# Side-chain swaps in a minibinder against a Paracoccus solute binding protein

The target is the transferrin-binding protein-like solute binding protein of Paracoccus liaowanqingii.

Target sequence: MLTHTSSLSAIASVVALLTACTDTGVEKNFSRSEEYTRLMSEADFTETSNLSDLSGMATYQGVAKADFGSFSGTADARITADFSEDKLSGSMTNWVDDDPLNYDLNGKVELSNGSIDPHAGTFATDMFGNIERSPVGMVDPANPPVAVWIAGNAEGSFHNSLDGDHASHVVGVMEGETSDAGGVISGDFVAAR

Starting binder: GNSGGVLSPEERRERRRNWRERFLEILLAAAEDYEEQIEELEELLENTDDPVSREDIIDRIEILISLYEQAIFGIDLTREALAEMEAEE

In silico complex, binder last:
């Protein structure tokens, strides 16, 4: 029995080639929405993980989303936990605007000075960043680039998978302030290993 | 207990004060860096005759001025926020 895959793949391939510079952001946002949903479905959020018996370093990868006030977007999330030192750091990179046909985002958000509570399975960290939003195409003086500096914190927890994999997922909430007038940042992330 | 992730109101407030103070340092450094870049580009503009190159340099200066102004607004807001925290103590 033939599937729809062959015809859909052919159509998607041709469209991607013809519109790659504009559709890459749309495809990324869709892919990140699916990844966020999948990661959130895999973990047991009724309890946090007890991390007391863990040691060494673990790297978690996933998705972040944030509202910077005047714009919003999604990013790759990478979280590094050091269970021997009870420290945590991270980065949110490769930002894509929620309106990617019209805007590019550049910059990163970093999590630093983070600590883990191994018995509670939780963490808290500082957050700093700089994100620039530029219109796609030529600079228009009537629509100049916008840039924000970001400071705040992230807090969150570690969770086992529903399949029983220990401390397989990490989730967090981001809150803070921006250099934009009246600006606040809010967001969240989910990552797994 | 008093473990991370369950921060007391006092612990959360102290963390907020600390990252606001660091934010002020970051913004002050950013403003200074923007000023230095503007000065460098203004000197380059004085020594550039090609009209296309001059237009590009002017556009870059205008962007840096906008970034500088945003950093200044952030500095003012952050100082006000820190002052409000001190008054609440």
């Amino acid at each position: 029995m033939l599937t729809h895959t062959s015809s859909l793949s052919a159509i998607a391939s041709v469209v991607a080639l013809l519109t790659a510079c504009t559709d890459t952001g749309v495809e990324k946002n869709f892919s990140r929405s699916e990844e966020y949903t999948r990661l959130m479905s895999e973990a047991d959020f009724t309890e946090t993980s007890n991390l007391s018996d863990l040691s060494g370093m673990a790297t978690y990868q996933g998705v972040a989303k944030a509202d910077f006030g005047s714009f919003s977007g999604t990013a790759d999330a990478r979280i590094t936990a050091d269970f021997s030192e009870d420290k945590l750091s991270g980065s949110m990179t490769n930002w894509v605007d929620d309106d990617p046909l019209n805007y590019d985002l550049n910059g990163k958000v970093e999590l630093s000075n983070g600590s883990i509570d191994p018995h509670a399975g939780t963490f808290a960290t500082d957050m700093f960043g700089n994100i620039e939003r530029s219109p796609v195409g030529m600079v228009d003086p009537a629509n100049p680039p916008v840039a924000v500096w970001i400071a705040g914190n992230a807090e969150g927890s570690f969770h086992n998978s529903l399949d029983g994999d220990h401390a397989s997922h990490v989730v967090g909430v981001m809150e803070g302030e921006t250099s934009d007038a009246g600006g606040v940042i809010s967001g969240d992330f989910v990552a797994a290993r | 207990g008093n473990s991370g992730g369950v921060l007391s109101p006092e612990e959360r407030r102290e963390r907020r004060r600390n990252w606001r103070e660091r934010f002020l340092e970051i913004l002050l450094a950013a403003a200074e860096d923007y000023e230095e870049q503007i000065e460098e580009l203004e000197e380059l503009l004085e020594n550039t005759d090609d009209p296309v190159s001059r237009e590009d340099i002017i556009d870059r200066i205008e962007i840096l001025i906008s970034l500088y102004e945003q950093a200044i607004f952030g500095i003012d807001l952050t100082r006000e926020a820190l002052a409000e925290m001190e008054a609440e103590e």

Every structure and outcome here is predicted, and none rests on a binding measurement.

## Step 1: F23→V/F73→T/L77→F

The binder's F23, in helix 1, rests on the target's W149, I150, A151 and T178. In helix 2, F73 and L77 only graze the target's S179 and D180. Is binding predicted to be better with these swaps?

No, far worse, so the starting design remains the parent. V23 reaches only the target's A151 and S179, T73 loses touch, and F77 meets its A181 and G182. Valine probably cannot cover the ring's hydrophobic patch, though the swaps are not tested separately.

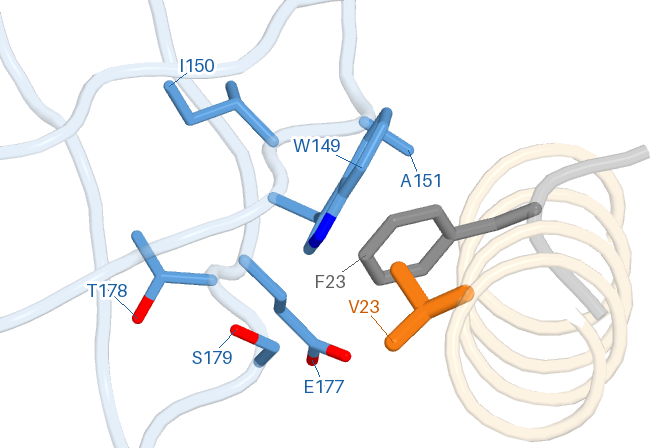
F23→V, with the old side chain gray, the new one orange and target residues, including W149, I150, A151 and T178, blue. The close-ups each come from a single predicted structure, whose polar contacts are dashed; the text follows the consensus of the predictions, so the two can differ.

## Step 2: R22→Q/L77→K

The binder's R22, in helix 1, lies against the target's F128, while L77 brushes its D180. Is this variant expected to bind more tightly than the parent?

Yes, more tightly, and it becomes the parent. Q22 keeps the F128 contact, and K77 hydrogen-bonds to the target backbone at T178, D180 and G183. Lysine's amine plausibly satisfies carbonyls that leucine cannot, although Q22 may share the credit.

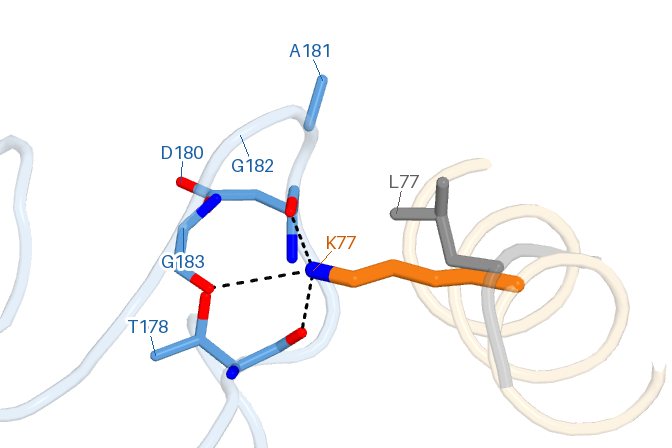
L77→K beside the target's T178, D180 and G183.

## Step 3: G1→N/R16→M/Y34→F

The binder's terminal G1 and helix 1 residue R16 have no lasting target contact, but Y34, further along that helix, hydrogen-bonds to the target's W149. Would this variant be a predicted improvement?

No, a large setback, and it is dropped. No reliable bound arrangement emerges. Losing the tyrosine hydroxyl is the likeliest cause, since only that swap removes a known interaction.

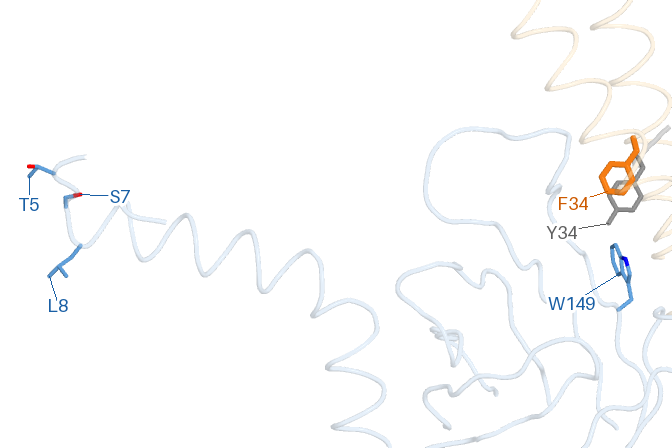
Y34→F with the target's T5, S7, L8 and W149.

## Step 4: R12→H/Q37→F

In helix 1, the binder's R12 forms a salt bridge with the target's E155, and Q37 makes no steady contact. What do these swaps do to predicted recognition?

Recognition suffers badly, so the parent stays. The variant cannot be placed with confidence. Histidine, shorter and mostly uncharged, probably cannot keep the bridge, and an exposed F37 may add its own cost.

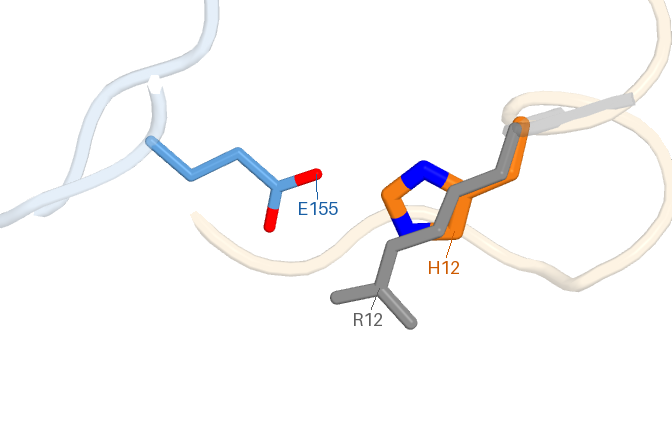
R12→H near the target's E155, with the variant laid onto the earlier design's pose.

## Step 5: R12→Y/Q70→R

The binder's R12 pairs with the target's E155. Q70, in helix 2, hydrogen-bonds to the backbone of the target's A147 and leans on that residue and D180. Is this bad news for predicted binding?

Yes, binding suffers greatly, and neither swap is kept. The binder's position becomes uncertain. Tyrosine lacks the bridging charge, and arginine may fit poorly where glutamine's amide meets the backbone.

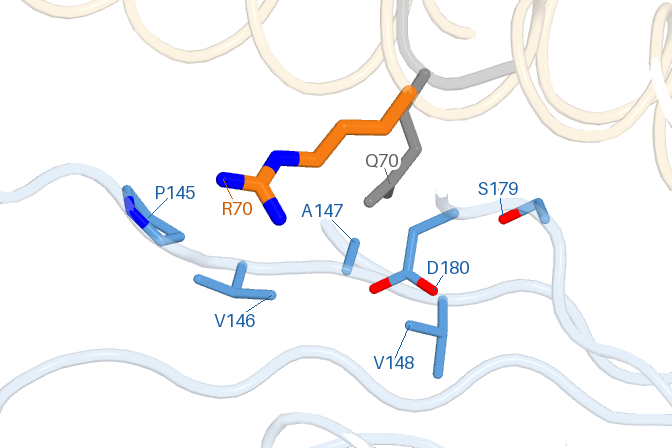
Q70→R near the target's A147 and D180, with the variant overlaid on the earlier pose.

## Step 6: V6→D/Q70→M

The binder's V6, in the N-terminal loop, sits on the target's T122, F123 and A124, while Q70 bonds to its A147 backbone. Should this variant bind worse than the parent?

Yes, it is predicted to be far worse and is set aside. No dependable complex appears. Methionine cannot replace the amide's hydrogen bonding, and aspartate brings charge to a packing site, so either could be responsible.

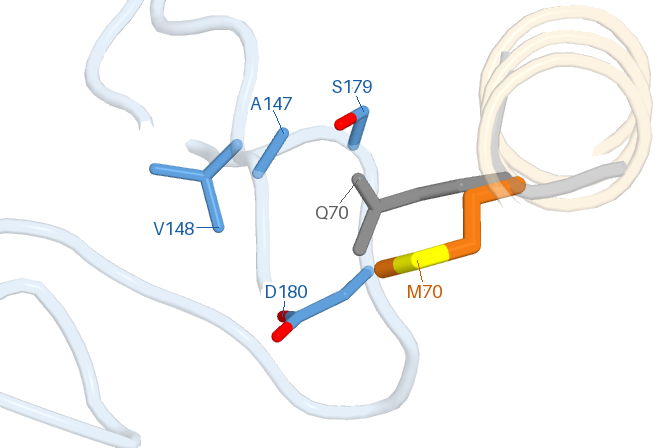
Q70→M near the target's A147 and D180, with the variant overlaid on the earlier pose.

## Step 7: W19→N/Q70→G

The binder's W19, in helix 1, spreads across the target's F128, A151, G152 and E177, and Q70 holds its A147 backbone. Is modelled binding better with these swaps?

No, far worse, and the parent stands. The variant finds no convincing placement. Both swaps shrink contacting side chains, probably leaving gaps, and glycine may also loosen helix 2.

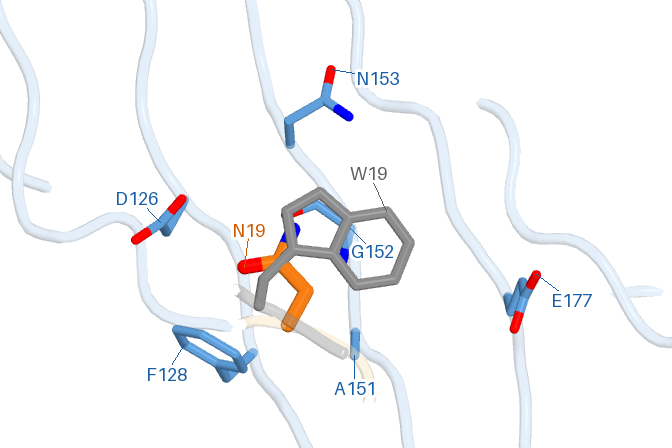
W19→N among the target's F128, A151, G152 and E177.

## Step 8: E46→A/D59→N/L67→I

The binder's E46, in helix 1, has no steady target contact. In helix 2, D59 touches the target's P141 and L67 its A147. Is this variant predicted to bind more tightly?

Yes, more tightly, and all three swaps carry forward. A46 stays clear, N59 keeps P141, and I67 lightly touches the target's E132, P145, A147 and W149. The binder's Y34, E62 and I63 gain packing on the target's W149, P141 and V139 respectively, though R15 and I26 each lose a contact. Helix 2 may sit better against the proline-rich loop, but no single swap can be credited.

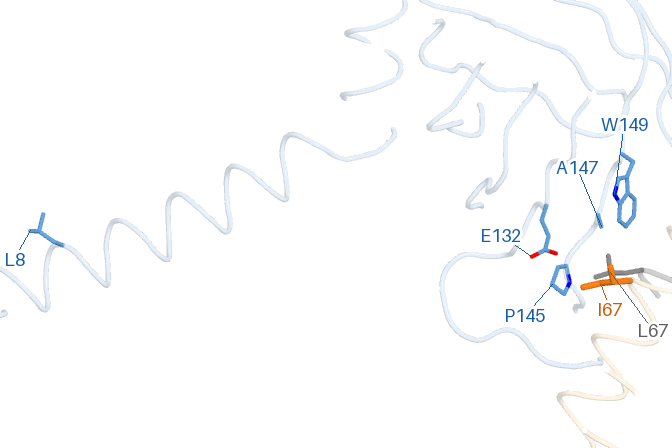
L67→I near the target's E132, P145, A147 and W149.

## Step 9: G1→N/N59→D

The binder's G1 has no steady partner, and N59 rests on the target's P141. Would these swaps improve the parent?

No, the predicted change is lateral, and the parent is kept. N1 stays free and D59 still meets P141, while other contacts come and go. This suggests that position 59 accepts either amide or acid, and that G1→N was not the main problem in step 3.

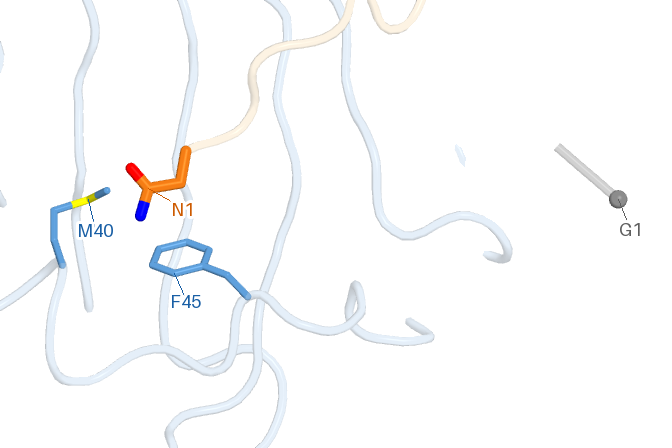
G1→N with the target's M40 and F45, the old binder laid onto the new pose.

## Step 10: G4→L/N59→D

The binder's G4, in the N-terminal loop, skims the target's A120 and T122, and N59 touches its P141. How does predicted recognition respond?

It looks essentially the same, so the parent stays. L4 lies on the target's E155, V173 and E175, and D59 keeps P141. The binder's V6 gains contacts while E62 and I63 lose some, so gains at the tail may be offset along helix 2.

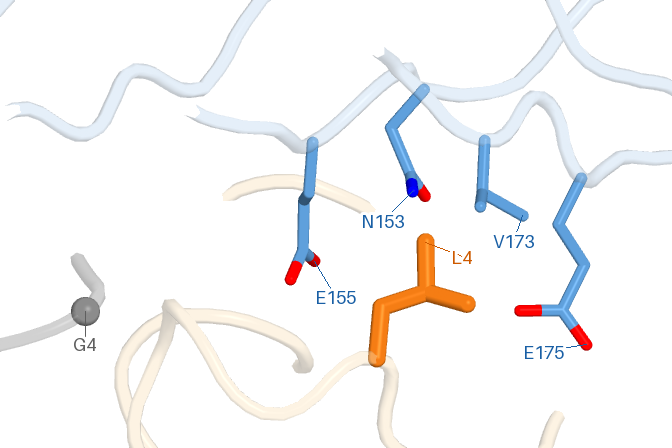
G4→L near the target's E155, V173 and E175, the old binder laid onto the new pose.

## Step 11: L7→F/K77→R

The binder's loop residue L7 only brushes the target's E155, and K77 bonds to its backbone at T178, D180 and G183. Is this pair bad news for binding?

No, the prediction is neutral, and neither swap is adopted. F7 settles on the target's T122, F123, A124 and E155, while R77 bonds to its backbone at D180, A181 and G183. Arginine seems able to do lysine's job, and the extra tail packing brings no evident benefit.

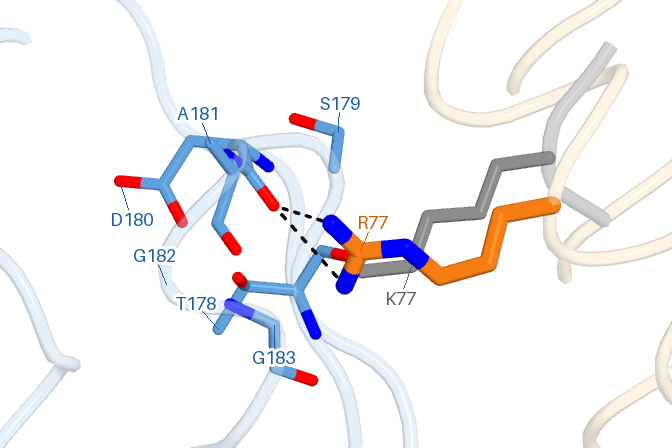
K77→R beside the target's D180, A181 and G183.

## Step 12: L27→M/N59→P/Q70→H

The binder's L27, in helix 1, sits on the target's W149, N59 touches its P141, and Q70 now bonds to its backbone at P145 and A147. Is this variant expected to bind worse than the parent?

Yes, far worse, and it is discarded. Its placement is unresolved. Proline may distort helix 2 and histidine may miss the backbone bonds, so little can be concluded about M27.

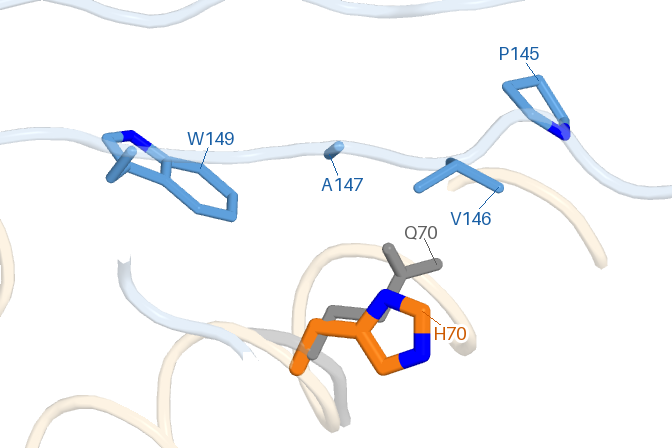
Q70→H near the target's P145 and A147, with the variant overlaid on the earlier pose.

## Step 13: G4→L/W19→Q

The binder's G4 hardly meets the target, whereas W19 covers its F128, A151, G152 and E177. Is predicted binding better with these swaps?

No, far worse, leaving the parent in place. No trustworthy bound structure results. Because L4 is tolerated in step 10, suspicion falls on Q19, which, like asparagine, lacks tryptophan's broad flat surface.

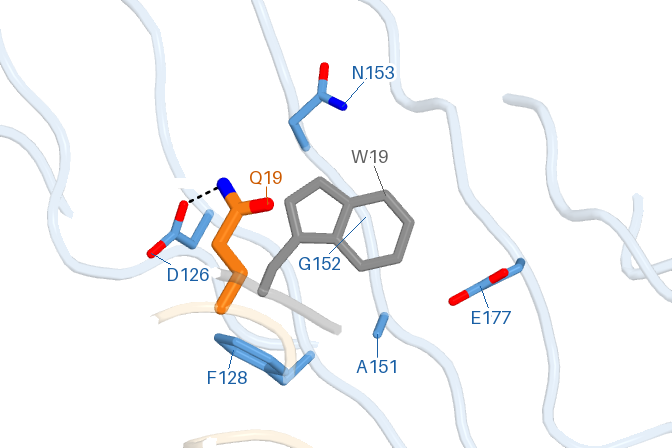
W19→Q among the target's F128, A151, G152 and E177.

## Step 14: R15→L/Q70→L

The binder's R15, in helix 1, touches the target's A124 and forms a salt bridge with its D126. Q70 bonds to the target's P145 and A147 backbone. Is this variant expected to bind more tightly?

No, much less tightly, and it is not kept. Where it would sit is unclear. Leucine offers neither charge nor side-chain hydrogen bonds, so both sites probably lose their polar anchors.

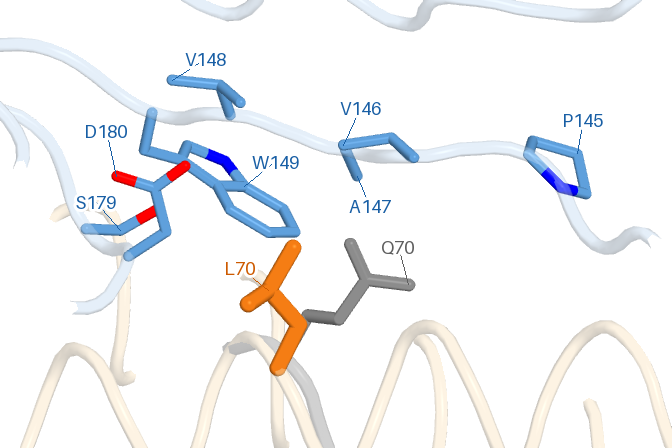
Q70→L near the target's P145 and A147, with the variant overlaid on the earlier pose.

## Step 15: R16→M/T78→V

Neither the binder's R16, in helix 1, nor its T78, in helix 2, steadily contacts the target. Would swapping them improve on the parent?

Yes, an improvement is predicted, and this becomes the parent. M16 and V78 also make no lasting contact, so the interface does not explain the gain. The result does suggest that Y34→F, rather than R16→M, drives the loss in step 3.

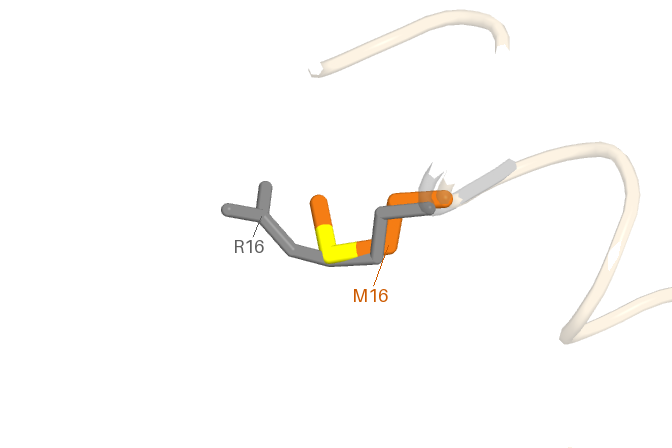
R16→M, with no target residue close enough to be drawn.

## Step 16: S3→T/Q22→Y/I63→M

The binder's loop residue S3 grazes the target's S115 and D117, and Q22 meets its F128. I63, in helix 2, nestles against the target's V139, D140, P141 and P145. What happens to predicted recognition?

It suffers severely, and the parent is retained. No binding position can be trusted. Tyrosine may crowd F128, or methionine may fit the loop less snugly than branched isoleucine.

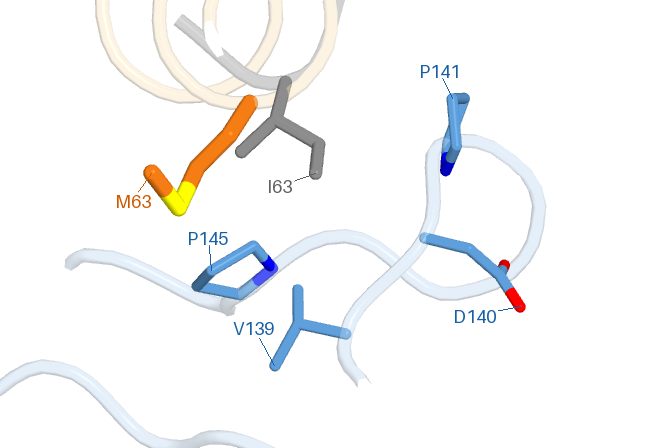
I63→M near the target's V139, D140, P141 and P145, with the variant overlaid on the earlier pose.

## What does this target want from a binder?

The best design comes from step 15 and carries R16→M/R22→Q/E46→A/D59→N/L67→I/L77→K/T78→V. It is predicted to bind far better than the start, with a confidently modelled interface.

Final binder: GNSGGVLSPEERRERMRNWREQFLEILLAAAEDYEEQIEELEELLANTDDPVSREDIINRIEILISIYEQAIFGIDKVREALAEMEAEE

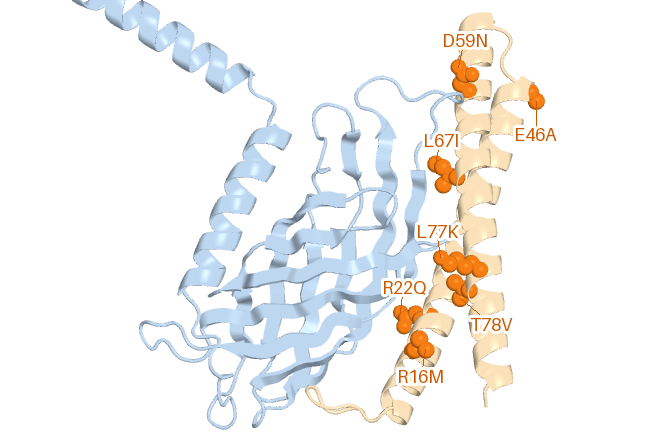
The final complex, target pale blue and binder pale orange, with side chains that differ from the start as orange spheres.

Since every step combines swaps, preferences at single positions are inferences. On helix 1, the predictions favor large aromatics at W19 and F23, covering the target's surface around F128, A151 and W149, with L27 and A30 also against W149. They favor keeping the hydroxyl of Y34, which in the final model bonds to the target's E132. The binder's R15 and R20 supply positive charges for the target's D126 and E177. R12 also seems worth keeping, although its salt bridge is absent from the final model.

On helix 2, the predictions favor branched hydrophobic residues at 63 and 67 against the target's loop from V139 to P145. They also favor glutamine at 70 and lysine or arginine at 77, both hydrogen-bonding to the target backbone. Every variant that replaces Q70 fares far worse.

The changes to avoid are shrinking the central aromatics, stripping polar groups from these anchors and, probably, putting proline in helix 2. Extra bulk in the binder's N-terminal loop adds contacts but shows no predicted gain.